# Reading a Three-Helix Binder Against a GGDEF Domain

The target is a GGDEF domain-containing protein from Actinomycetota. GGDEF domains are best known as the enzymes that make the bacterial signal cyclic di-GMP. The binder is a minibinder of 64 residues.

Target sequence: MKDLSEIAAQIFFVNNGEIDLLTGAIAQSRFDQIIKRDMQLSRRNQTQLVIISASLNLENYLETKNQIDLNQIKIEVESELIKTHFQLQNIFRQSDCICRISTTGFWIFLTGTDKSTGDQLLTRACDLLPSYLDLAISYQNDEDSQLDWYAQIDKLHFPK

Starting binder sequence: SKVKDDIRRTSGSPEALQRALFYLINQVPEDPDLSDEDREIIEEMREAYENGVSPREIFKEVLQ

A model of the two together, with the target as the first chain:
């Protein structure tokens, strides 16, 4: 298999500040604004903020493919990302914000959700989504900044 | 400074660094309590990015 970082570099990942142009998921700028506002409200209302992370494990996804050229890998992965966004829309509520936060990854911000409900949604997503999607959940700690929380979520998908 | 503290805690892939940079230059300037030092740092980072400097190098220069 070719270098996974070289493959990832070919995957279309462009947005217009509102939406991701490949999948239609929310772009980072809009996602950041939503979370920033809700973090201010959660301090007043003492509510839990939750992000579920769904990342296409490129290595696991490609292990089932026959030897194919780089252009065909690009097409397959981009088609899978479009499908993944659609599947996420069917699992999560319209009030939940689905962002394409990285080339192969989505973060879903769960509005009005406590820990128990978040855990149930993660379990449901694990049951309904393909095994090559890596799923994780993160609960915001009120002592963390928004970037502190983002850094914690990023660690869920990188080996130490 | 608050911005420098955020930068020190940021690490990872080029995508993660770019995400952190975009948050700092696009969202933090709207904060009403932003210090003059942090406002200046953010403007310097925005200018560097617009001139083609990578997020990793921008953060390195800020923490120098």
């Amino acid at each position: 298999m070719k270098d996974l970082s070289e493959i990832a570099a070919q995957i279309f990942f462009v947005n217009n500040g509102e939406i991701d142009l490949l999948t239609g998921a929310i772009a980072q700028s809009r996602f950041d604004q939503i979370i920033k506002r809700d973090m201010q409200l959660s301090r007043r209302n003492q509510t839990q903020l939750v992000i579920i992370s769904a990342s296409l494990n490129l290595e696991n996804y490609l292990e089932t493919k026959n030897q194919i050229d780089l252009n065909q890998i690009k097409i397959e992965v981009e088609s899978e990302l479009i499908k993944t966004h659609f599947q996420l829309q069917n699992i999560f509520r319209q009030s939940d914000c689905i962002c394409r936060i990285s080339t192969t990854g989505f973060w879903i911000f769960l509005t009005g959700t406590d820990k128990s409900t978040g855990d149930q949604l993660l379990t449901r997503a694990c049951d309904l989504l393909p095994s090559y999607l890596d799923l994780a959940i993160s609960y915001q700690n009120d002592e963390d900044s928004q970037l502190d929380w983002y850094a914690q979520i990023d660690k869920l998908h990188f080996p130490k | 400074s608050k911005v420098k503290d955020d930068i020190r805690r940021t690490s990872g892939s080029p995508e993660a660094l770019q995400r952190a940079l975009f948050y700092l230059i696009n969202q933090v300037p709207e904060d009403p309590d932003l210090s003059d030092e942090d406002r200046e740092i953010i403007e310097e980072m925005r200018e560097a990015y617009e001139n083609g400097v990578s997020p990793r190098e921008i953060f390195k220069e800020v923490l120098q």

Both the structures and the outcomes below are computed by a model that scores predicted interfaces; nothing here has been measured.

## The site and the first template

The site on the target mixes three kinds of surface. There is a greasy part, with Leu147, Ile101, Trp107 and Phe158. There are acidic side chains, Asp32, Asp148 and Asp154, and there is one prominent basic residue, Lys36. Polar groups, including Gln28, Ser29, Gln146 and the exposed backbone near Thr103, fill the spaces between.

The binder meets this surface mostly with its second helix. In the starting model, binder Arg19 reaches the target's Asp154 and lies against Trp107 and Tyr150, while binder Tyr23 and Leu24 cover the target's Leu147. Binder Arg9, on the first helix, pairs with the target's Asp148, and binder Asp31, in a loop, pairs with Lys36.

Each mutant below is compared with the template, meaning the best design so far. Try to answer each question before reading the prediction.

## E30S

Tell me plainly whether E30S is predicted to help or harm the binder's binding. Glu30 sits near the end of the binder's second helix, where it only grazes the target's Lys36.

Prediction: neither, really. The mutant ranks about level, and the template is unchanged. Ser30 now hydrogen-bonds to the target's Lys36. A likely reading is that this gain is offset by losing a negative charge near a positive one.

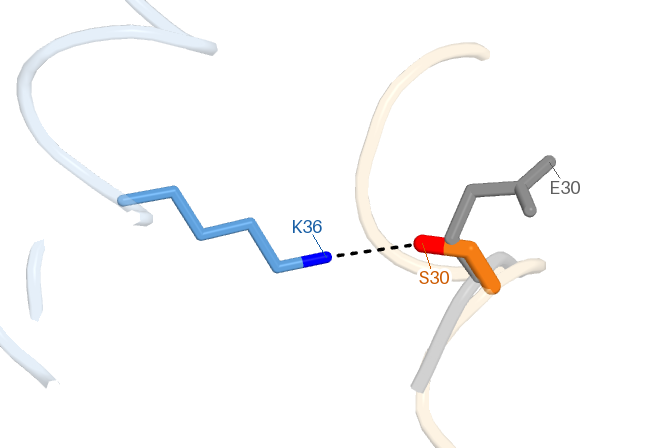
Close-up of E30S with the target's Lys36; the old side chain is gray, the new one orange and the target's residues blue. Each close-up shows one of several predicted models, with close polar atoms joined by dashes; the description keeps to bonds found in a majority of the models.

## Y23F

Would the Y23F variant be expected to bind the target less well than the template? Tyr23, mid-helix, rests on the target's Asp32, Gln146 and Leu147, and also hydrogen-bonds to Gln146. The change removes only the hydroxyl group.

Prediction: yes, less well. The template stays. Phe23 keeps all three neighbors but loses the hydrogen bond to the target's Gln146, which probably matters. Other contacts move too: binder Arg9 no longer rests on Asp148, and binder Glu15 loses its bond to the backbone of Thr103. The hydroxyl may therefore not be the whole story.

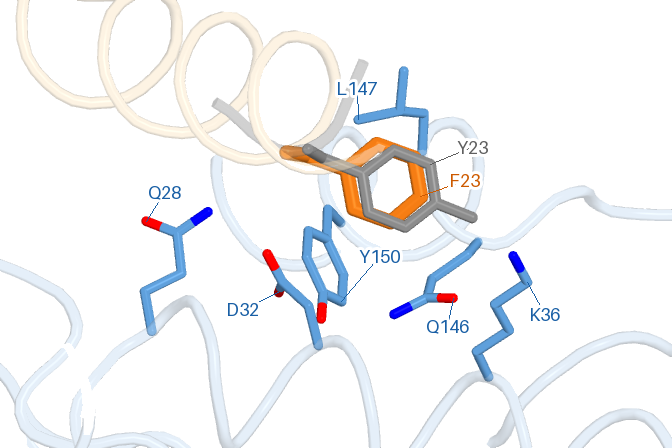
Close-up of Y23F with the target's Gln28, Asp32, Lys36, Gln146, Leu147 and Tyr150.

## F22N

With respect to the target, would you kindly let me know whether F22N is predicted to be an improvement on the template? Phe22 is next to Tyr23 on the second helix, but it lies at the margin and makes only slight contact with the target's Gln28.

Prediction: no, roughly equal. The template is kept. Asn22 forms a hydrogen bond with the target's Gln28, while binder Asp31 loses its salt bridge with Lys36. One polar contact gained against one charged contact lost would fit a level result.

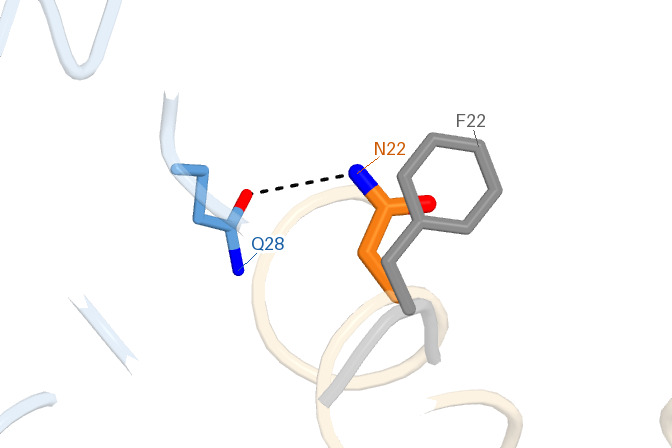
Close-up of F22N with the target's Gln28.

## A20L

How is A20L predicted to alter the way the binder recognizes the target? Ala20 is a small residue on the second helix, set against the target's Leu147.

Prediction: recognition worsens, and by a large margin. The template does not change. Leu20 still meets the target's Leu147, but binder Glu15 loses both of its hydrogen bonds at Thr103, and binder Arg9 no longer rests on Asp148. Greasy against greasy sounds favorable, so the likelier problem is size: leucine may be too bulky for this spot.

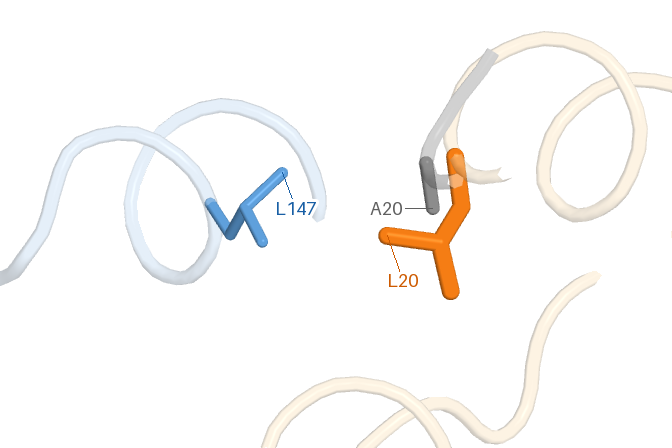
Close-up of A20L with the target's Leu147.

## R19Q

Tell me plainly whether R19Q is predicted to help or harm the binder's binding. Arg19 is the busiest residue on the second helix. It forms a salt bridge with the target's Asp154, hydrogen-bonds to the backbone of Ile101, and lies along Gln28, Ile101, Trp107 and Tyr150. Its own backbone also bonds to Gln28.

Prediction: it harms, severely. The template stands. The model cannot settle on a trustworthy placement for this mutant, so no new contacts can be read. Glutamine is polar but uncharged, and the loss of a positive charge facing Asp154 is a probable cause.

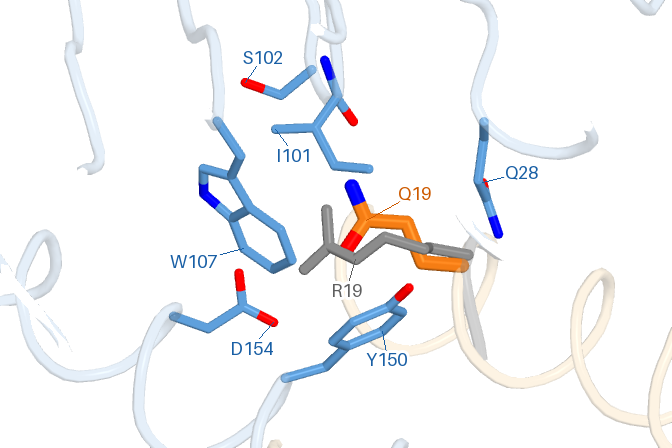
Close-up of R19Q, the variant laid onto the earlier design's pose, with the target's Gln28, Ile101, Ser102, Trp107, Tyr150 and Asp154.

## E15D

Would the E15D variant be expected to bind the target less well than the template? Glu15 begins the second helix. Its side chain rests on the target's Ser102 and hydrogen-bonds to Thr103, both to the residue's side chain and to its backbone. Aspartate keeps the charge on a shorter arm.

Prediction: no, about as well. The template remains in place. The binder shifts in the model: Asp15 leaves Ser102 and Thr103 and lies against the target's Phe158, while binder Ala16 gains contact with Asp154 and Phe158. Binder Leu24 gives up Leu147. Keeping the negative charge may help this mutant hold level despite the lost bonds.

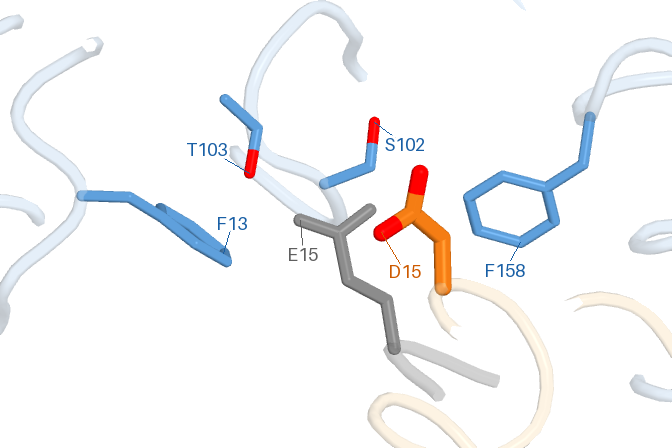
Close-up of E15D with the target's Phe13, Ser102, Thr103 and Phe158.

## A20V

With respect to the target, would you kindly let me know whether A20V is predicted to be an improvement on the template? The position is again Ala20, against the target's Leu147, and valine is larger than alanine but smaller than leucine.

Prediction: yes, an improvement. A20V is carried forward, so the template now has Val20. The new side chain still rests on the target's Leu147. Binder Asp6 is no longer close to the like-charged Asp148, though binder Arg9 also stops resting on that residue. Taken with A20L, the result suggests that a modest increase in greasy bulk suits this spot and a larger one does not.

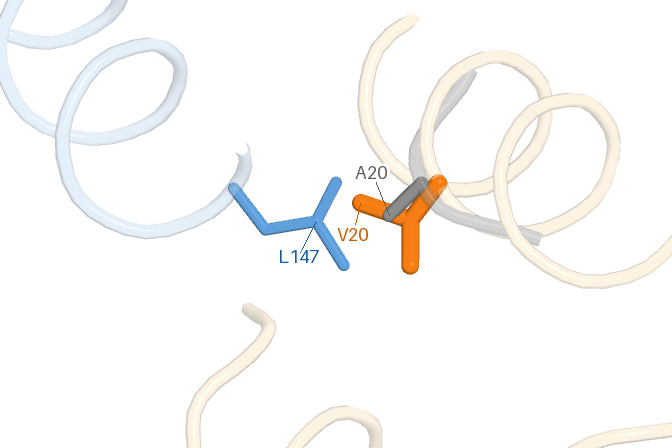
Close-up of A20V with the target's Leu147.

## Y23F, with Val20 in place

How is Y23F predicted to alter the way the binder recognizes the target, now that the template has changed? Tyr23 has the same partners as before: Asp32, Gln146 and Leu147 on the target, with a hydrogen bond to Gln146.

Prediction: recognition worsens. The template keeps Tyr23. Phe23 again touches all three residues and again lacks the bond to the target's Gln146. This time no other contact changes, which makes the missing hydroxyl a stronger candidate for the cause.

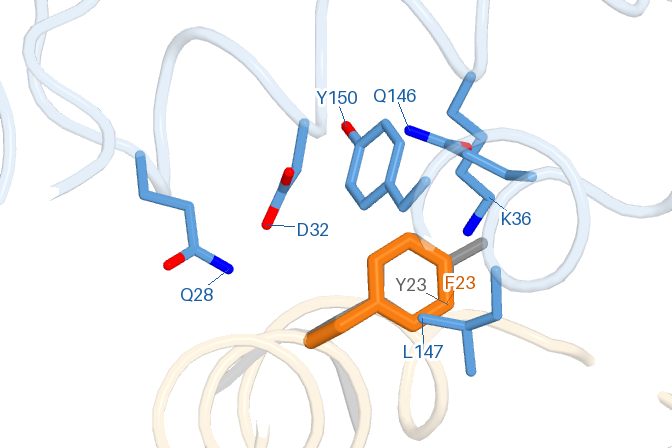
Close-up of Y23F in the Val20 template, with the target's Gln28, Asp32, Lys36, Gln146, Leu147 and Tyr150.

## F22L

Tell me plainly whether F22L is predicted to help or harm the binder's binding. Phe22 still makes only marginal contact with the target's Gln28, and the change swaps an aromatic ring for a smaller greasy side chain.

Prediction: it helps. F22L is carried forward, and the template now has both Val20 and Leu22. Leu22 touches the target's Gln28 as lightly as Phe22 did. The contacts do not explain the gain.

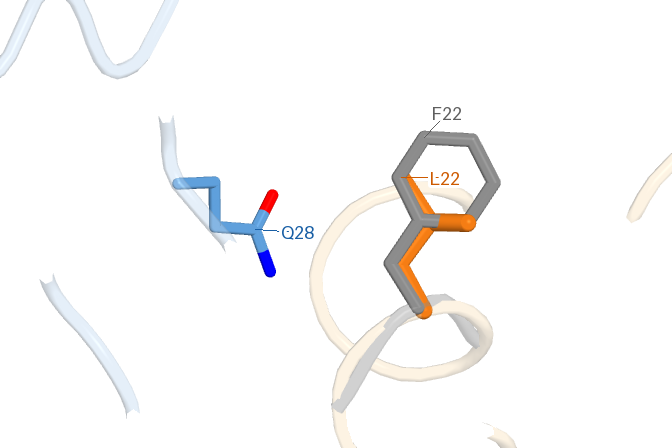
Close-up of F22L with the target's Gln28.

## S11H

Would the S11H variant be expected to bind the target less well than the template? Ser11 lies in the loop before the second helix and has no lasting contact with the target.

Prediction: no, about as well. The template is unaltered. His11 finds no stable partner on the target either, which fits a level result.

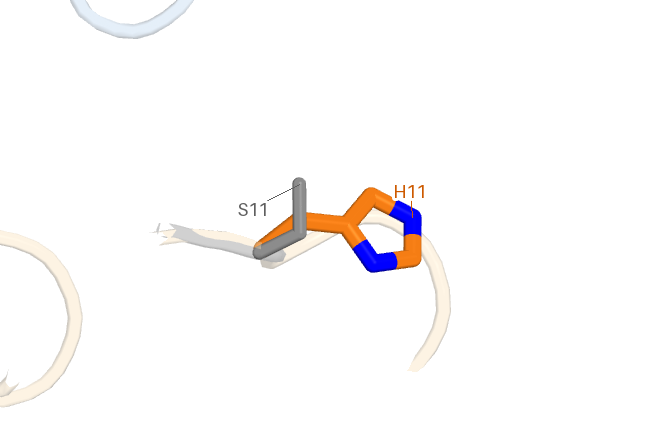
Close-up of S11H, where no target residue is close enough to be drawn.

## Q27D

With respect to the target, would you kindly let me know whether Q27D is predicted to be an improvement on the template? Gln27, on the second helix, uses its side chain to hydrogen-bond to the backbone of the target's Ser29 and lies against Asp32 and Gln33. Its own backbone bonds to Lys36.

Prediction: no, a large step backward. The template keeps Gln27. Asp27 only skims the target's Asp32, Gln33 and Lys36, and binder Asp31 loses its salt bridge with Lys36. Placing a negative charge near the target's Asp32 is a plausible part of the trouble.

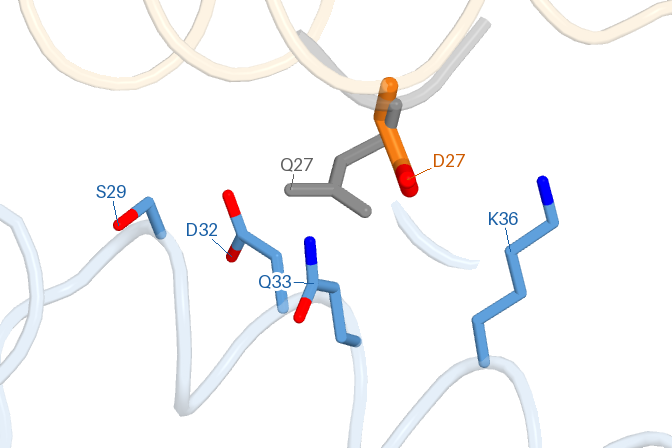
Close-up of Q27D with the target's Ser29, Asp32, Gln33 and Lys36.

## I42V

How is I42V predicted to alter the way the binder recognizes the target? Ile42 is on the third helix, with no lasting contact to the target.

Prediction: recognition is unchanged. The template stays as it is. Val42 makes no lasting contact either, and the two side chains are close in size and character, so a level result is unsurprising.

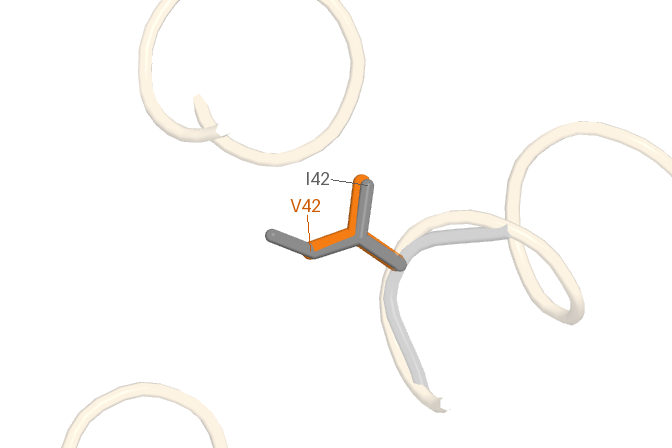
Close-up of I42V, where no target residue is close enough to be drawn.

## E15Q

Tell me plainly whether E15Q is predicted to help or harm the binder's binding. In this template, Glu15 again rests on the target's Ser102 and makes two hydrogen bonds at Thr103. Glutamine is almost the same shape but carries no charge.

Prediction: it harms. The template retains Glu15. Gln15 still rests on the target's Ser102, but both bonds at Thr103 are gone. E15D lost those bonds too and held level, so the missing negative charge may matter more than the bonds themselves.

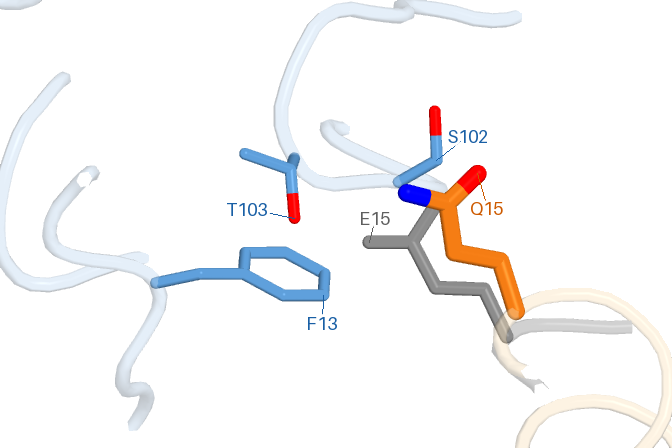
Close-up of E15Q with the target's Phe13, Ser102 and Thr103.

## L22D

Would the L22D variant be expected to bind the target less well than the template? Leu22 lightly touches the target's Gln28, and the change puts a negative charge in its place.

Prediction: yes, far less well. The template keeps Leu22. Asp22 has the same slight contact with the target's Gln28, while binder Gln27 no longer lies against Gln33. Asparagine, polar but neutral, held level here in the earlier template, so the charge is a likelier culprit than polarity alone.

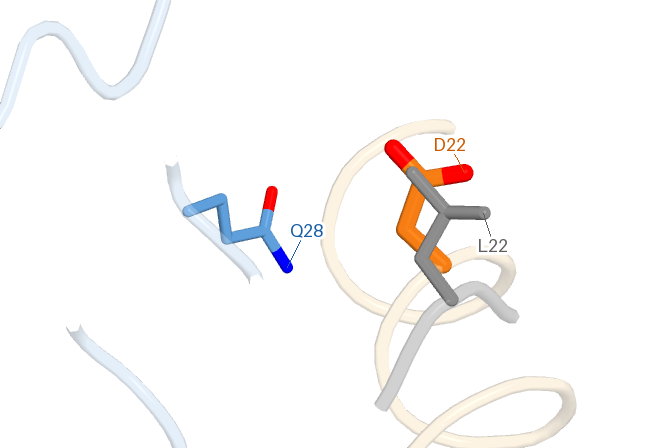
Close-up of L22D with the target's Gln28.

## E15L

With respect to the target, would you kindly let me know whether E15L is predicted to be an improvement on the template? Glu15 has the same partners as before, Ser102 and Thr103 on the target, and leucine is greasy and uncharged.

Prediction: no, a large step backward. The template does not move. Leu15 rests on the target's Ser102 but makes no bond at Thr103, and binder Asp31 loses its salt bridge with Lys36. Leucine offers neither charge nor polarity, which probably explains much of the drop.

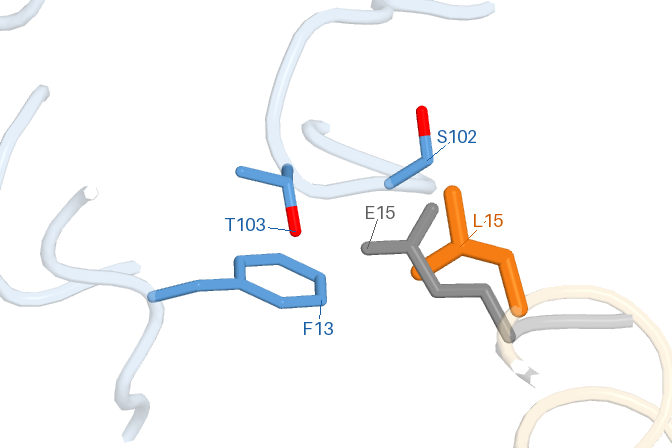
Close-up of E15L with the target's Phe13, Ser102 and Thr103.

## Y23T

How is Y23T predicted to alter the way the binder recognizes the target? Tyr23 still covers the target's Asp32, Gln146 and Leu147 and bonds to Gln146. Threonine keeps a hydroxyl but has no ring.

Prediction: recognition worsens greatly. The template holds. The model gives no dependable placement, so the new contacts are unknown. Phenylalanine, which keeps the ring, did less damage here, so the loss of aromatic bulk is a reasonable suspect.

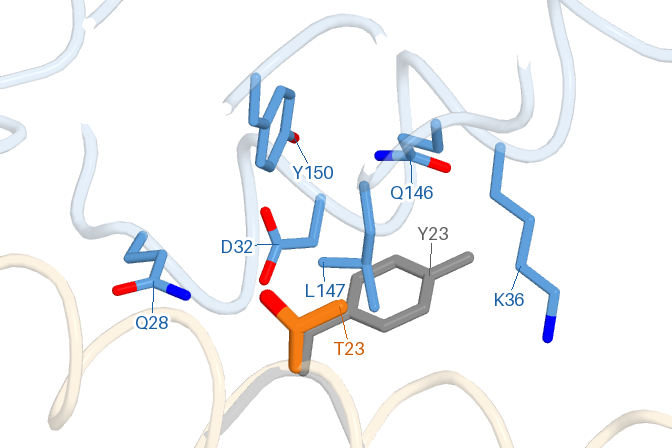
Close-up of Y23T, the variant laid onto the earlier design's pose, with the target's Gln28, Asp32, Lys36, Gln146, Leu147 and Tyr150.

## Q27G

Tell me plainly whether Q27G is predicted to help or harm the binder's binding. Gln27 bonds to the backbone of the target's Ser29, rests on Asp32 and Gln33, and bonds to Lys36 through its own backbone. Glycine removes the side chain altogether.

Prediction: it harms, severely. The template is retained. Once more the model reaches no reliable placement. Without a side chain, position 27 cannot reach the target's Ser29 as glutamine does, and glycine also tends to loosen a helix.

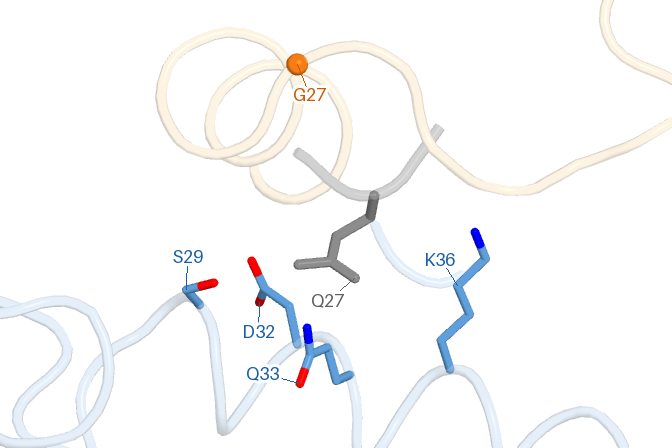
Close-up of Q27G, the variant laid onto the earlier design's pose, with the target's Ser29, Asp32, Gln33 and Lys36.

## The final design

The best design overall is the template with A20V and F22L, and it is predicted to bind better than the starting design.

Final binder sequence: SKVKDDIRRTSGSPEALQRVLLYLINQVPEDPDLSDEDREIIEEMREAYENGVSPREIFKEVLQ

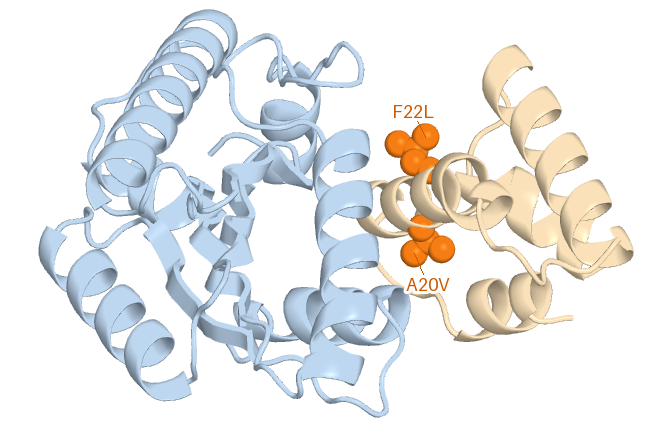
The whole final complex, with the target pale blue, the binder pale orange, and the side chains that differ from the start shown as orange spheres.

## What this target wants from a binder

The predictions favor a second helix whose contact residues are each matched to their neighbors. Position 19 calls for a long, positively charged side chain that can reach the target's Asp154 and lie along Trp107 and Tyr150; only glutamine was tried in its place, and it fared badly. Position 23 favors tyrosine, with a ring to cover the target's Leu147 and a hydroxyl to bond with Gln146. Position 27 favors glutamine, whose neutral, polar side chain reaches the backbone of the target's Ser29.

Position 15 favors an acidic residue. Glutamate and aspartate rank about level, while glutamine is worse and leucine much worse. Position 20, facing the target's Leu147, favors valine: alanine is a little small, and leucine appears too large.

Position 22 favors leucine, for reasons the contacts leave open, and seems to tolerate a neutral polar residue better than a negative charge. Positions 11 and 42, away from the target, show little effect in the single change tried at each.

The predictions advise against removing the charge at positions 15 or 19, adding a negative charge at 22 or 27, and overfilling position 20. They also show that a new hydrogen bond, like those gained in E30S and F22N, need not bring a better rank.